Mutating a Minibinder Against an MGMT Family Protein

Target, an MGMT family protein from Actinomycetes (the sequence may be one domain of it): MPDAAAELTIERVLCAVECIPIGRVVSYGDLAELVGTSARRVGAIMASAGPGVPWWRVVNASGRLPGHLVAEASRRWADEGTPAVDGRCVMSQARADLPRLAADHEARLAEWASPARDLTSSAVQ
Starting binder, a minibinder of 90 residues: SDEDLTLLVALKRLYRKVKEEGRVSEDARKQLIAFYNGFMGRNPDADPELRRGFEALMAKGEQTAEEVLNFLDLFRREVERVLEEQARAQ

Here is the predicted structure of the unmutated complex.
Amino acid sequence: MPDAAAELTIERVLCAVECIPIGRVVSYGDLAELVGTSARRVGAIMASAGPGVPWWRVVNASGRLPGHLVAEASRRWADEGTPAVDGRCVMSQARADLPRLAADHEARLAEWASPARDLTSSAVQ
Amino acid sequence: SDEDLTLLVALKRLYRKVKEEGRVSEDARKQLIAFYNGFMGRNPDADPELRRGFEALMAKGEQTAEEVLNFLDLFRREVERVLEEQARAQ
């Protein structure tokens, strides 16, 4: 049986990433603080599930991503109007409003009322 | 593993997206391929039915939402089976 507590943490991280506004970014540490987990844990989740969320909106504290992702991330940043220079987000300008993100995150989690244990099931009736 | 549990969550999210949209976007298609490759890389001994299902799906030039949803059900079940085996083996 999957570990329900671990699954919930993963859901909370991915949900928070989906709440990051277009044109904004956060750090792994920002997400870790928001969700109540470690930055290392956030990084591991992003490595596995990143393709399913706006992964280019999650960067390290310096505004960077791993080198192999920089070309695509730079394209996404340009498309979204994210402040970036030379493959790095300008964090002083690009960082999301964290209190607003926390509020949007909580609202989105409330919509996700039931755990999704079955791919054919919906939490919505 | 943590990676496979995270994948299970990601697959459930992709299923919902495809079902709600009623079509397979290029983004959804890229996600499916990335998730499949990641899983098979970690689990080369996964049920051959999964590999055959993926190859049959991708052999078509276009995929319908129904075809992708059916494959995602197969994929989810295999991920769940692998997670159960991992839990028993620890």

Every structure and every outcome below is computed, not measured; the verdicts rest on a model's own estimate of how well the two chains bind.

The site is built mostly from target helices. It offers an oily strip (Ala6, Ile10, Leu14, Ala44, Ile45), a set of acids (Glu7, Glu11, Glu18) and a patch of small residues (Ser48, Ala49, Pro51, Gly52). In the starting design, binder helix 1 makes most of the contacts. Its Leu5, Thr6 and Val9 lie against the oily strip, Lys12 and Arg13 pair with the acids, and the backbone of Glu3 hydrogen-bonds to target Ser48. Binder helix 2 adds Gln31, Ala34 and Phe35 over the small patch. Each mutant below is compared with the incumbent, the best design so far.

1. The first mutant is T6L/R76F, and it is expected to reduce affinity greatly; the starting design remains the incumbent. There, binder Thr6 packs against target Ile10, Ile45, Ser48 and Ala49, while binder Arg76, on helix 4, only grazes Leu119. The model finds no reliable docked arrangement for the mutant, so its new contacts cannot be read. Leucine is bulkier than threonine and may be too large for this spot, but the paired mutation leaves that open.

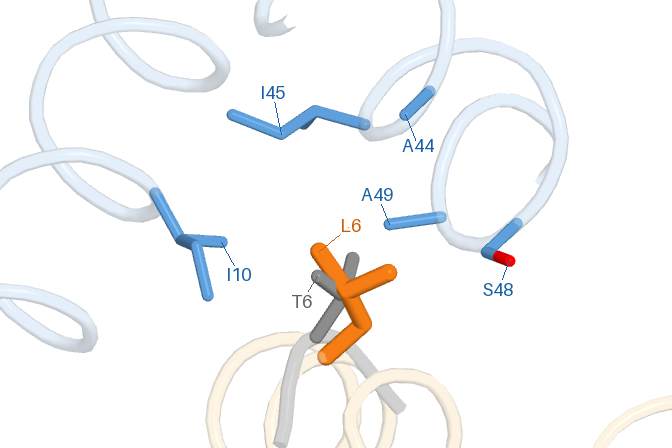
The T6L mutation near target residues Ile10, Ala44, Ile45, Ser48 and Ala49 (blue), with the old side chain in gray and the new one in orange. Each close-up shows one of several predicted models, with close polar atoms joined by dashes; some don't hold up in repeat predictions, and the text doesn't count them.

2. R13K/F35Q is strongly disfavored by the calculation, and the incumbent stands. Binder Arg13 forms salt bridges with target Glu11 and Glu18 and also lies on Leu14; binder Phe35, on helix 2, covers Ala49 and Pro51. Lysine keeps the positive charge, whereas glutamine replaces an aromatic ring with a polar chain. The loss of that oily surface is a plausible cause, though the two mutations are not separated and the mutant's pose is unreliable.

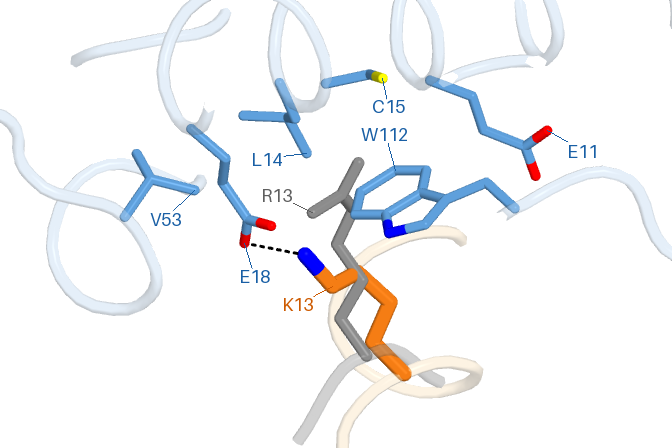
The R13K mutation, drawn with target residues Glu11, Leu14, Cys15, Glu18, Val53 and Trp112.

3. With E3L/G53S, the calculation predicts enhanced affinity, and this mutant becomes the incumbent. The backbone of binder residue 3 keeps its hydrogen bond to target Ser48 after the acidic side chain gives way to an oily one. Binder residue 53, on helix 3, has no steady contact with the target before or after. Binder Tyr15 even loses its packing on Thr120, so the listed contacts do not explain the gain.

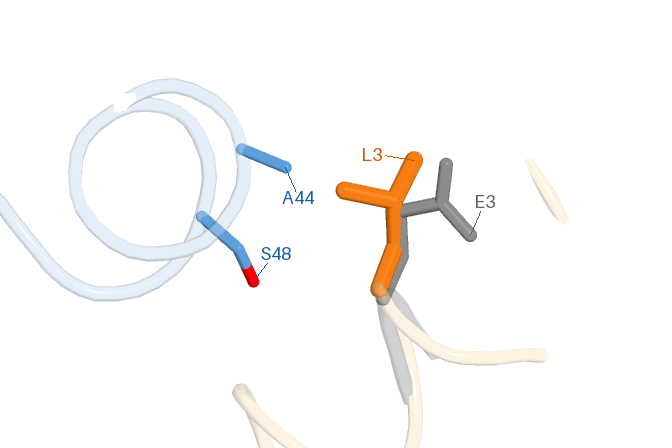
The E3L mutation beside target residues Ala44 and Ser48.

4. K12Y/Q31L is expected to reduce affinity by a wide margin, so the incumbent is kept. Binder Lys12 forms a salt bridge with target Glu7, and binder Gln31 rests on Pro51 and Gly52. Tyrosine carries no charge to offer Glu7, which probably hurts. What leucine does at position 31 cannot be judged, because the two mutations come together and the model reaches no trustworthy pose.

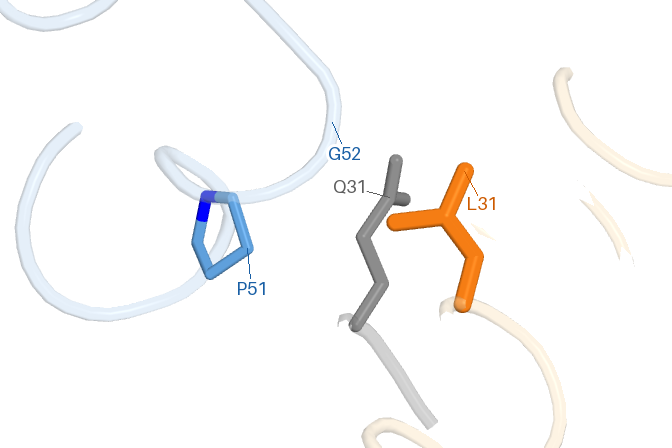
The Q31L mutation, shown with target residues Pro51 and Gly52.

5. L3K/L7F is disfavored by the calculation, a plain loss rather than a drastic one, and the incumbent is retained. Binder residue 3 no longer keeps its backbone hydrogen bond to target Ser48, with Lys3 making only slight contact there. Phe7 touches Ser48 as lightly as Leu7 did. Elsewhere, binder Ala10 and Phe35 both lose their packing on target Ala49. The weaker hold on this patch fits the result, but neither mutation can be singled out.

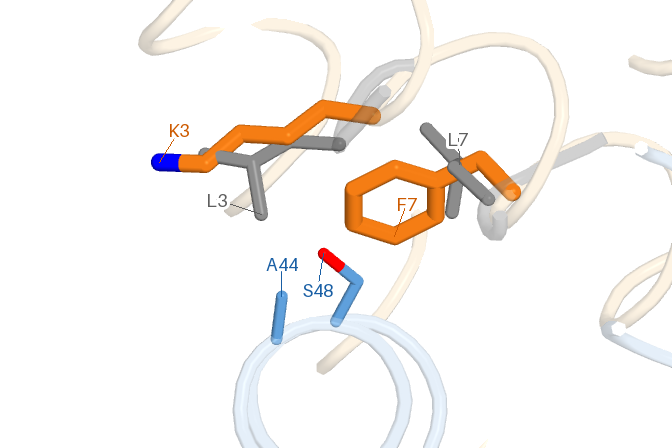
The L3K and L7F mutations near target residues Ala44 and Ser48.

6. For L7W/R16F the calculation predicts a severe loss of affinity, and the incumbent does not change. In it, both binder residues are marginal: Leu7 brushes target Ser48 and Arg16 brushes Glu11. Both replacements are large and aromatic, and Phe16 also gives up a positive charge near an acid. With no dependable pose for the mutant, the contacts cannot say which change matters more.

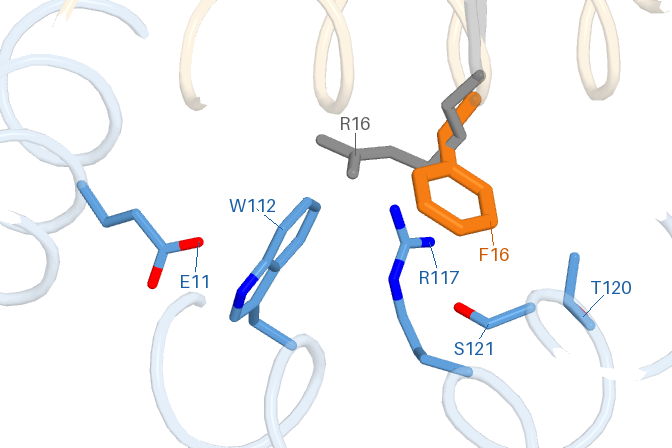
The R16F mutation, with target residues Glu11, Trp112, Arg117, Thr120 and Ser121 drawn.

7. D2I/L74M is favored by the calculation and replaces the incumbent. Binder Asp2 had only a slight contact with target Arg41; Ile2 packs against both Ile10 and Arg41. An oily side chain meeting the oily Ile10 is a likely source of the gain. Binder residue 74, on helix 4, has no steady target contact in either form, although its contribution is not tested alone.

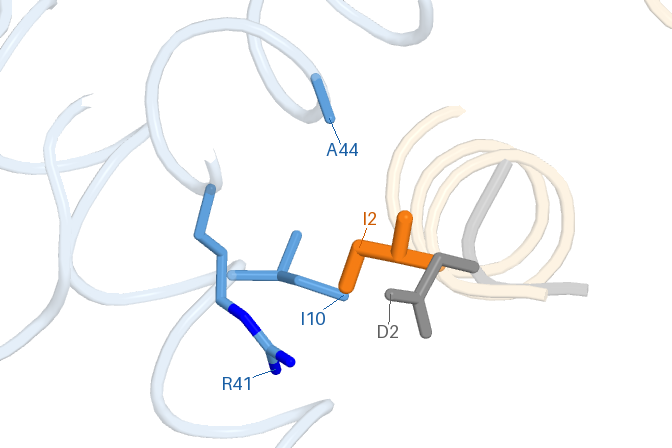
The D2I mutation with target residues Ile10, Arg41 and Ala44.

8. K12H/R13M is expected to reduce affinity sharply, and the incumbent holds. Its Lys12 pairs with target Glu7, while its Arg13 pairs with Glu18 and lies on Leu14. Methionine has no charge, and histidine is a less dependable positive charge than lysine. Weakened pairing with the target's acids is therefore a reasonable inference, though the mutant's own pose is too uncertain to confirm it.

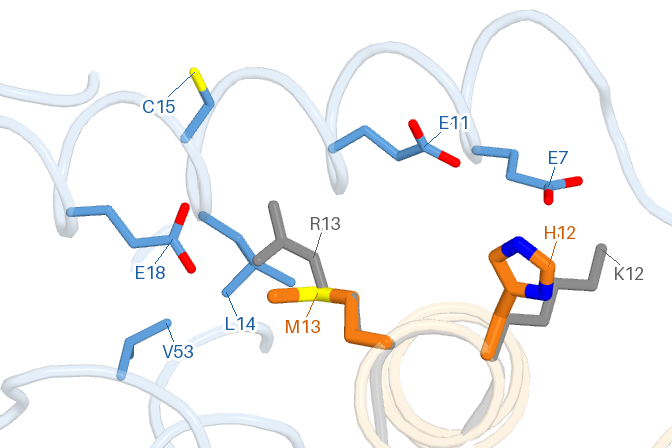
The K12H and R13M mutations laid onto the earlier design's pose, with target residues Glu7, Glu11, Leu14, Cys15, Glu18 and Val53.

9. L3E/T6I is heavily disfavored by the calculation and is set aside. Binder Ile6 keeps all of Thr6's contacts, with target Ile10, Ile45, Ser48 and Ala49, and adds Ala44. Binder Arg16 also gains a salt bridge with Glu11. Against this, Glu3 barely meets Ser48, where Leu3 had packed and hydrogen-bonded through its backbone; Ile2 leaves Ile10, and Leu7 loses its own backbone hydrogen bond to Ser48. More contacts at position 6 evidently do not rescue the design, and the blame cannot be divided.

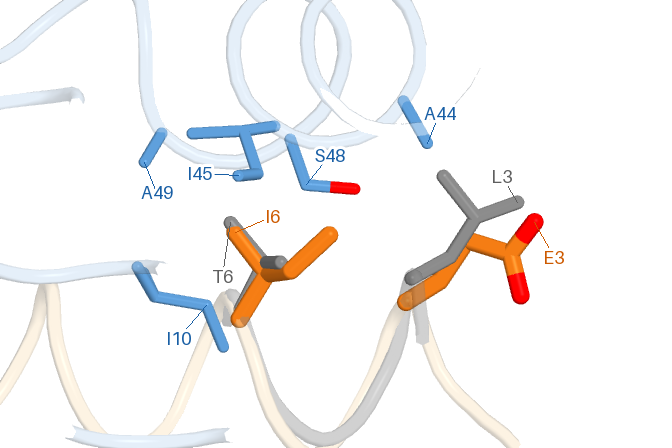
The L3E and T6I mutations around target residues Ile10, Ala44, Ile45, Ser48 and Ala49.

10. F35L, a single mutation, is predicted to cost a great deal of affinity, and the incumbent remains. Binder Phe35 packs on target Ala49 and Pro51; Leu35 loses both and only skims Ser48. Leucine is still oily, so oiliness alone seems insufficient here. The larger aromatic side chain is probably what spans this patch.

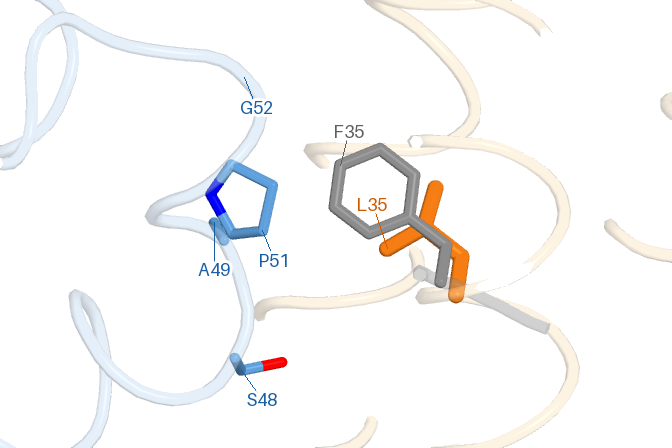
The F35L mutation with target residues Ser48, Ala49, Pro51 and Gly52.

11. K12G, also made alone, is expected to reduce affinity severely, leaving the incumbent in place. Binder Lys12 holds a salt bridge with target Glu7, and glycine, with no side chain to reach out, makes no steady contact at all. Losing the charge pair is the likeliest reason.

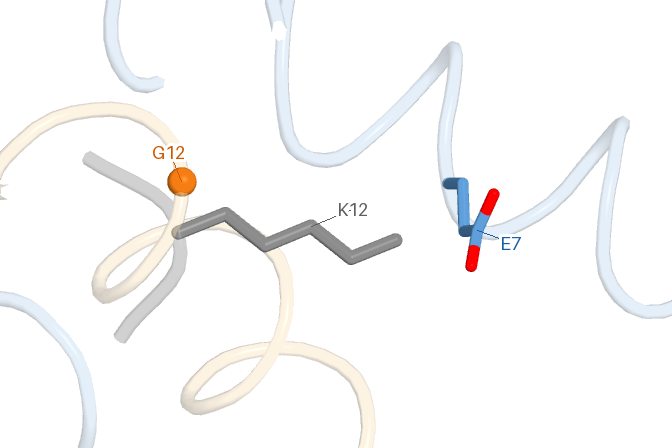
The K12G mutation beside target residue Glu7.

12. R13I/A87L is strongly disfavored by the calculation, and the incumbent is unchanged. Binder Arg13 packs on target Leu14 and forms a salt bridge with Glu18. Isoleucine could still offer an oily surface to Leu14 but cannot pair with an acid, which may be the cause. Binder Ala87, on helix 4, has no steady contact with the target beforehand, and the mutant's pose is too unsure to show what Leu87 does.

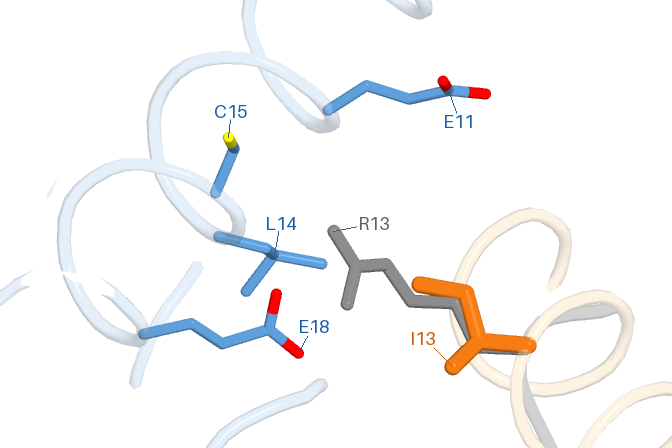
The R13I mutation laid onto the earlier design's pose, near target residues Glu11, Leu14, Cys15 and Glu18.

13. T6A is expected to enhance affinity, and it becomes the incumbent. The binder side chain shrinks and its contacts shrink too: Ala6 still packs on target Ile10 and Ile45 but gives up Ser48 and Ala49. A count of contacts would predict the opposite. The inference is that this tight position suits a small side chain.

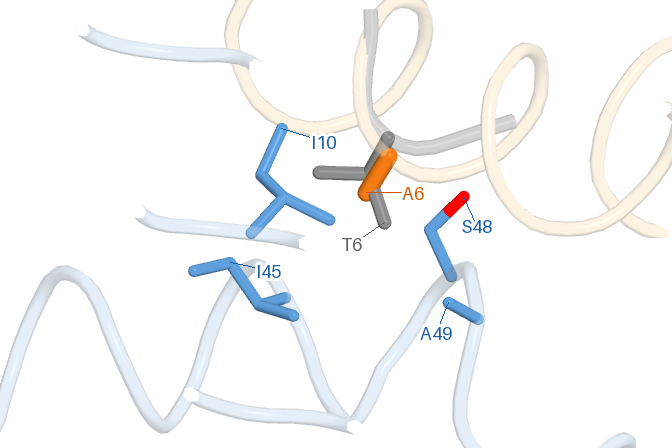
The T6A mutation with target residues Ile10, Ile45, Ser48 and Ala49.

14. A6T/R42D is predicted to lower affinity drastically, so the incumbent stays. Binder Thr6 recovers its packing on target Ser48 and Ala49, yet binder Leu3 loses its packing on Ser48. Binder residue 42, on helix 2, goes from a slight touch on Ser48 to no steady contact. Threonine at position 6 merely restores an earlier state, so the size of the drop suggests that reversing the charge at position 42 also hurts, though this is not isolated.

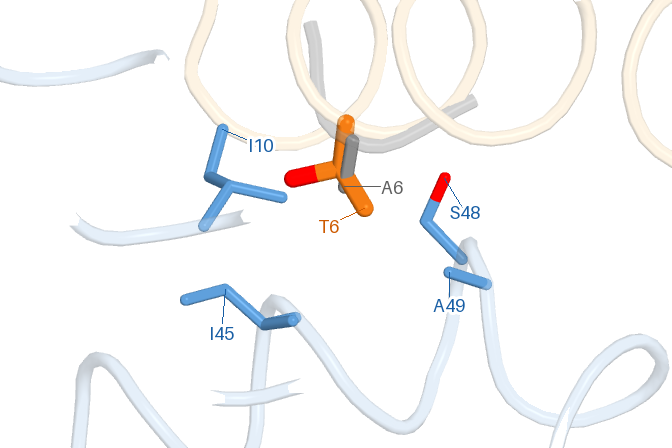
The A6T mutation near target residues Ile10, Ile45, Ser48 and Ala49.

15. L3E/L7I leaves predicted affinity about level, and the incumbent is kept. Binder Glu3 retains its packing on target Ala44 and its backbone hydrogen bond to Ser48, losing only the packing on Ser48. Ile7 packs on Ser48 in place of Leu7's backbone hydrogen bond. The contacts are traded rather than lost, which fits an even result.

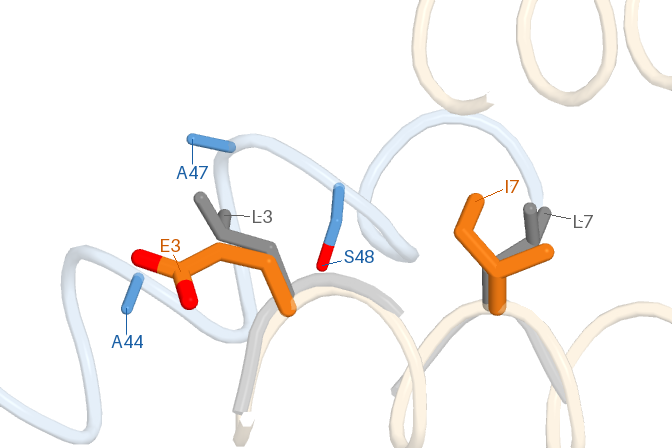
The L3E and L7I mutations beside target residues Ala44, Ala47 and Ser48.

16. L3M/A34F is judged neutral by the calculation, and the incumbent is not replaced. Binder Met3 keeps the contacts of Leu3 and adds target Ala47, while Phe34 packs on Pro51 just as Ala34 did. In exchange, Leu7 loses its backbone hydrogen bond to Ser48 and Gln31 loses Gly52. Small gains and losses appear to offset one another.

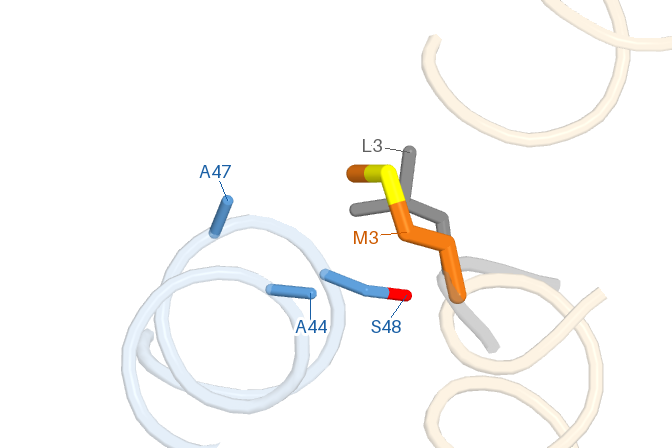
The L3M mutation with target residues Ala44, Ala47 and Ser48.

17. L3F, tested alone, brings no appreciable change in predicted affinity, and the incumbent stands. Binder Phe3 keeps the packing on target Ala44 and Ser48 and the backbone hydrogen bond, and it also reaches Ala47. Binder Ile2 gains Ala44. The contacts do not show why these additions bring no benefit.

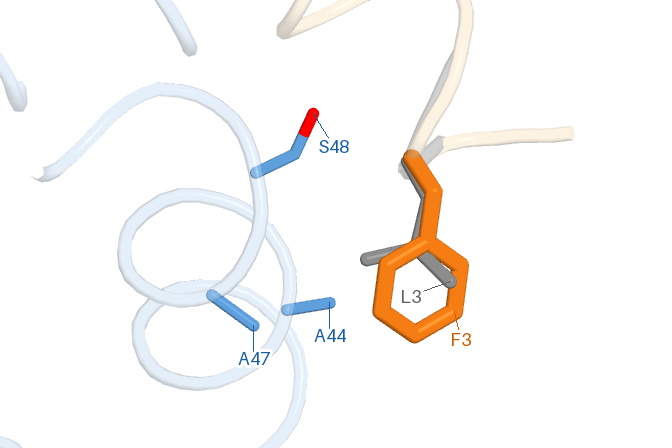
The L3F mutation near target residues Ala44, Ala47 and Ser48.

The best design overall is the T6A mutant, which carries D2I/E3L/T6A/G53S/L74M relative to the start and is predicted to bind far better than it.

Final binder: SILDLALLVALKRLYRKVKEEGRVSEDARKQLIAFYNGFMGRNPDADPELRRSFEALMAKGEQTAEEVLNFLDMFRREVERVLEEQARAQ

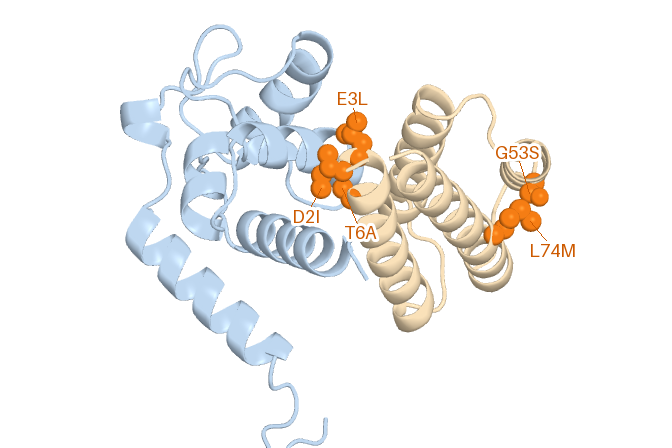
The whole final complex, with the target in pale blue, the binder in pale orange, and the side chains that differ from the start as orange spheres.

What does this target want from a binder? The predictions favor a first helix that is oily on one side and positive further along. Lysine at position 12 is the clearest charged need: glycine alone is costly, and tyrosine and histidine fail in company, consistent with a pairing to target Glu7. Arginine at 13, facing Glu11, Glu18 and Leu14, also looks important, but every replacement there came with another mutation.

Position 6 favors alanine. Leucine, isoleucine and a return to threonine all fare badly in pairs, so bulk is best avoided there even when it adds contacts. Position 35 calls for phenylalanine over Ala49 and Pro51, since even leucine falls well short. Isoleucine at position 2 suits Ile10, on the evidence of one paired trial.

Position 3 is more forgiving: leucine, methionine and phenylalanine score alike, and glutamate is tolerated in one pairing but not in another, so the backbone hydrogen bond to Ser48 may matter more than the side chain. Lysine there, and large aromatics at position 7, appear only in losing pairs and remain doubtful. The broader lesson is that fit and charge matter more to these predictions than the number of contacts.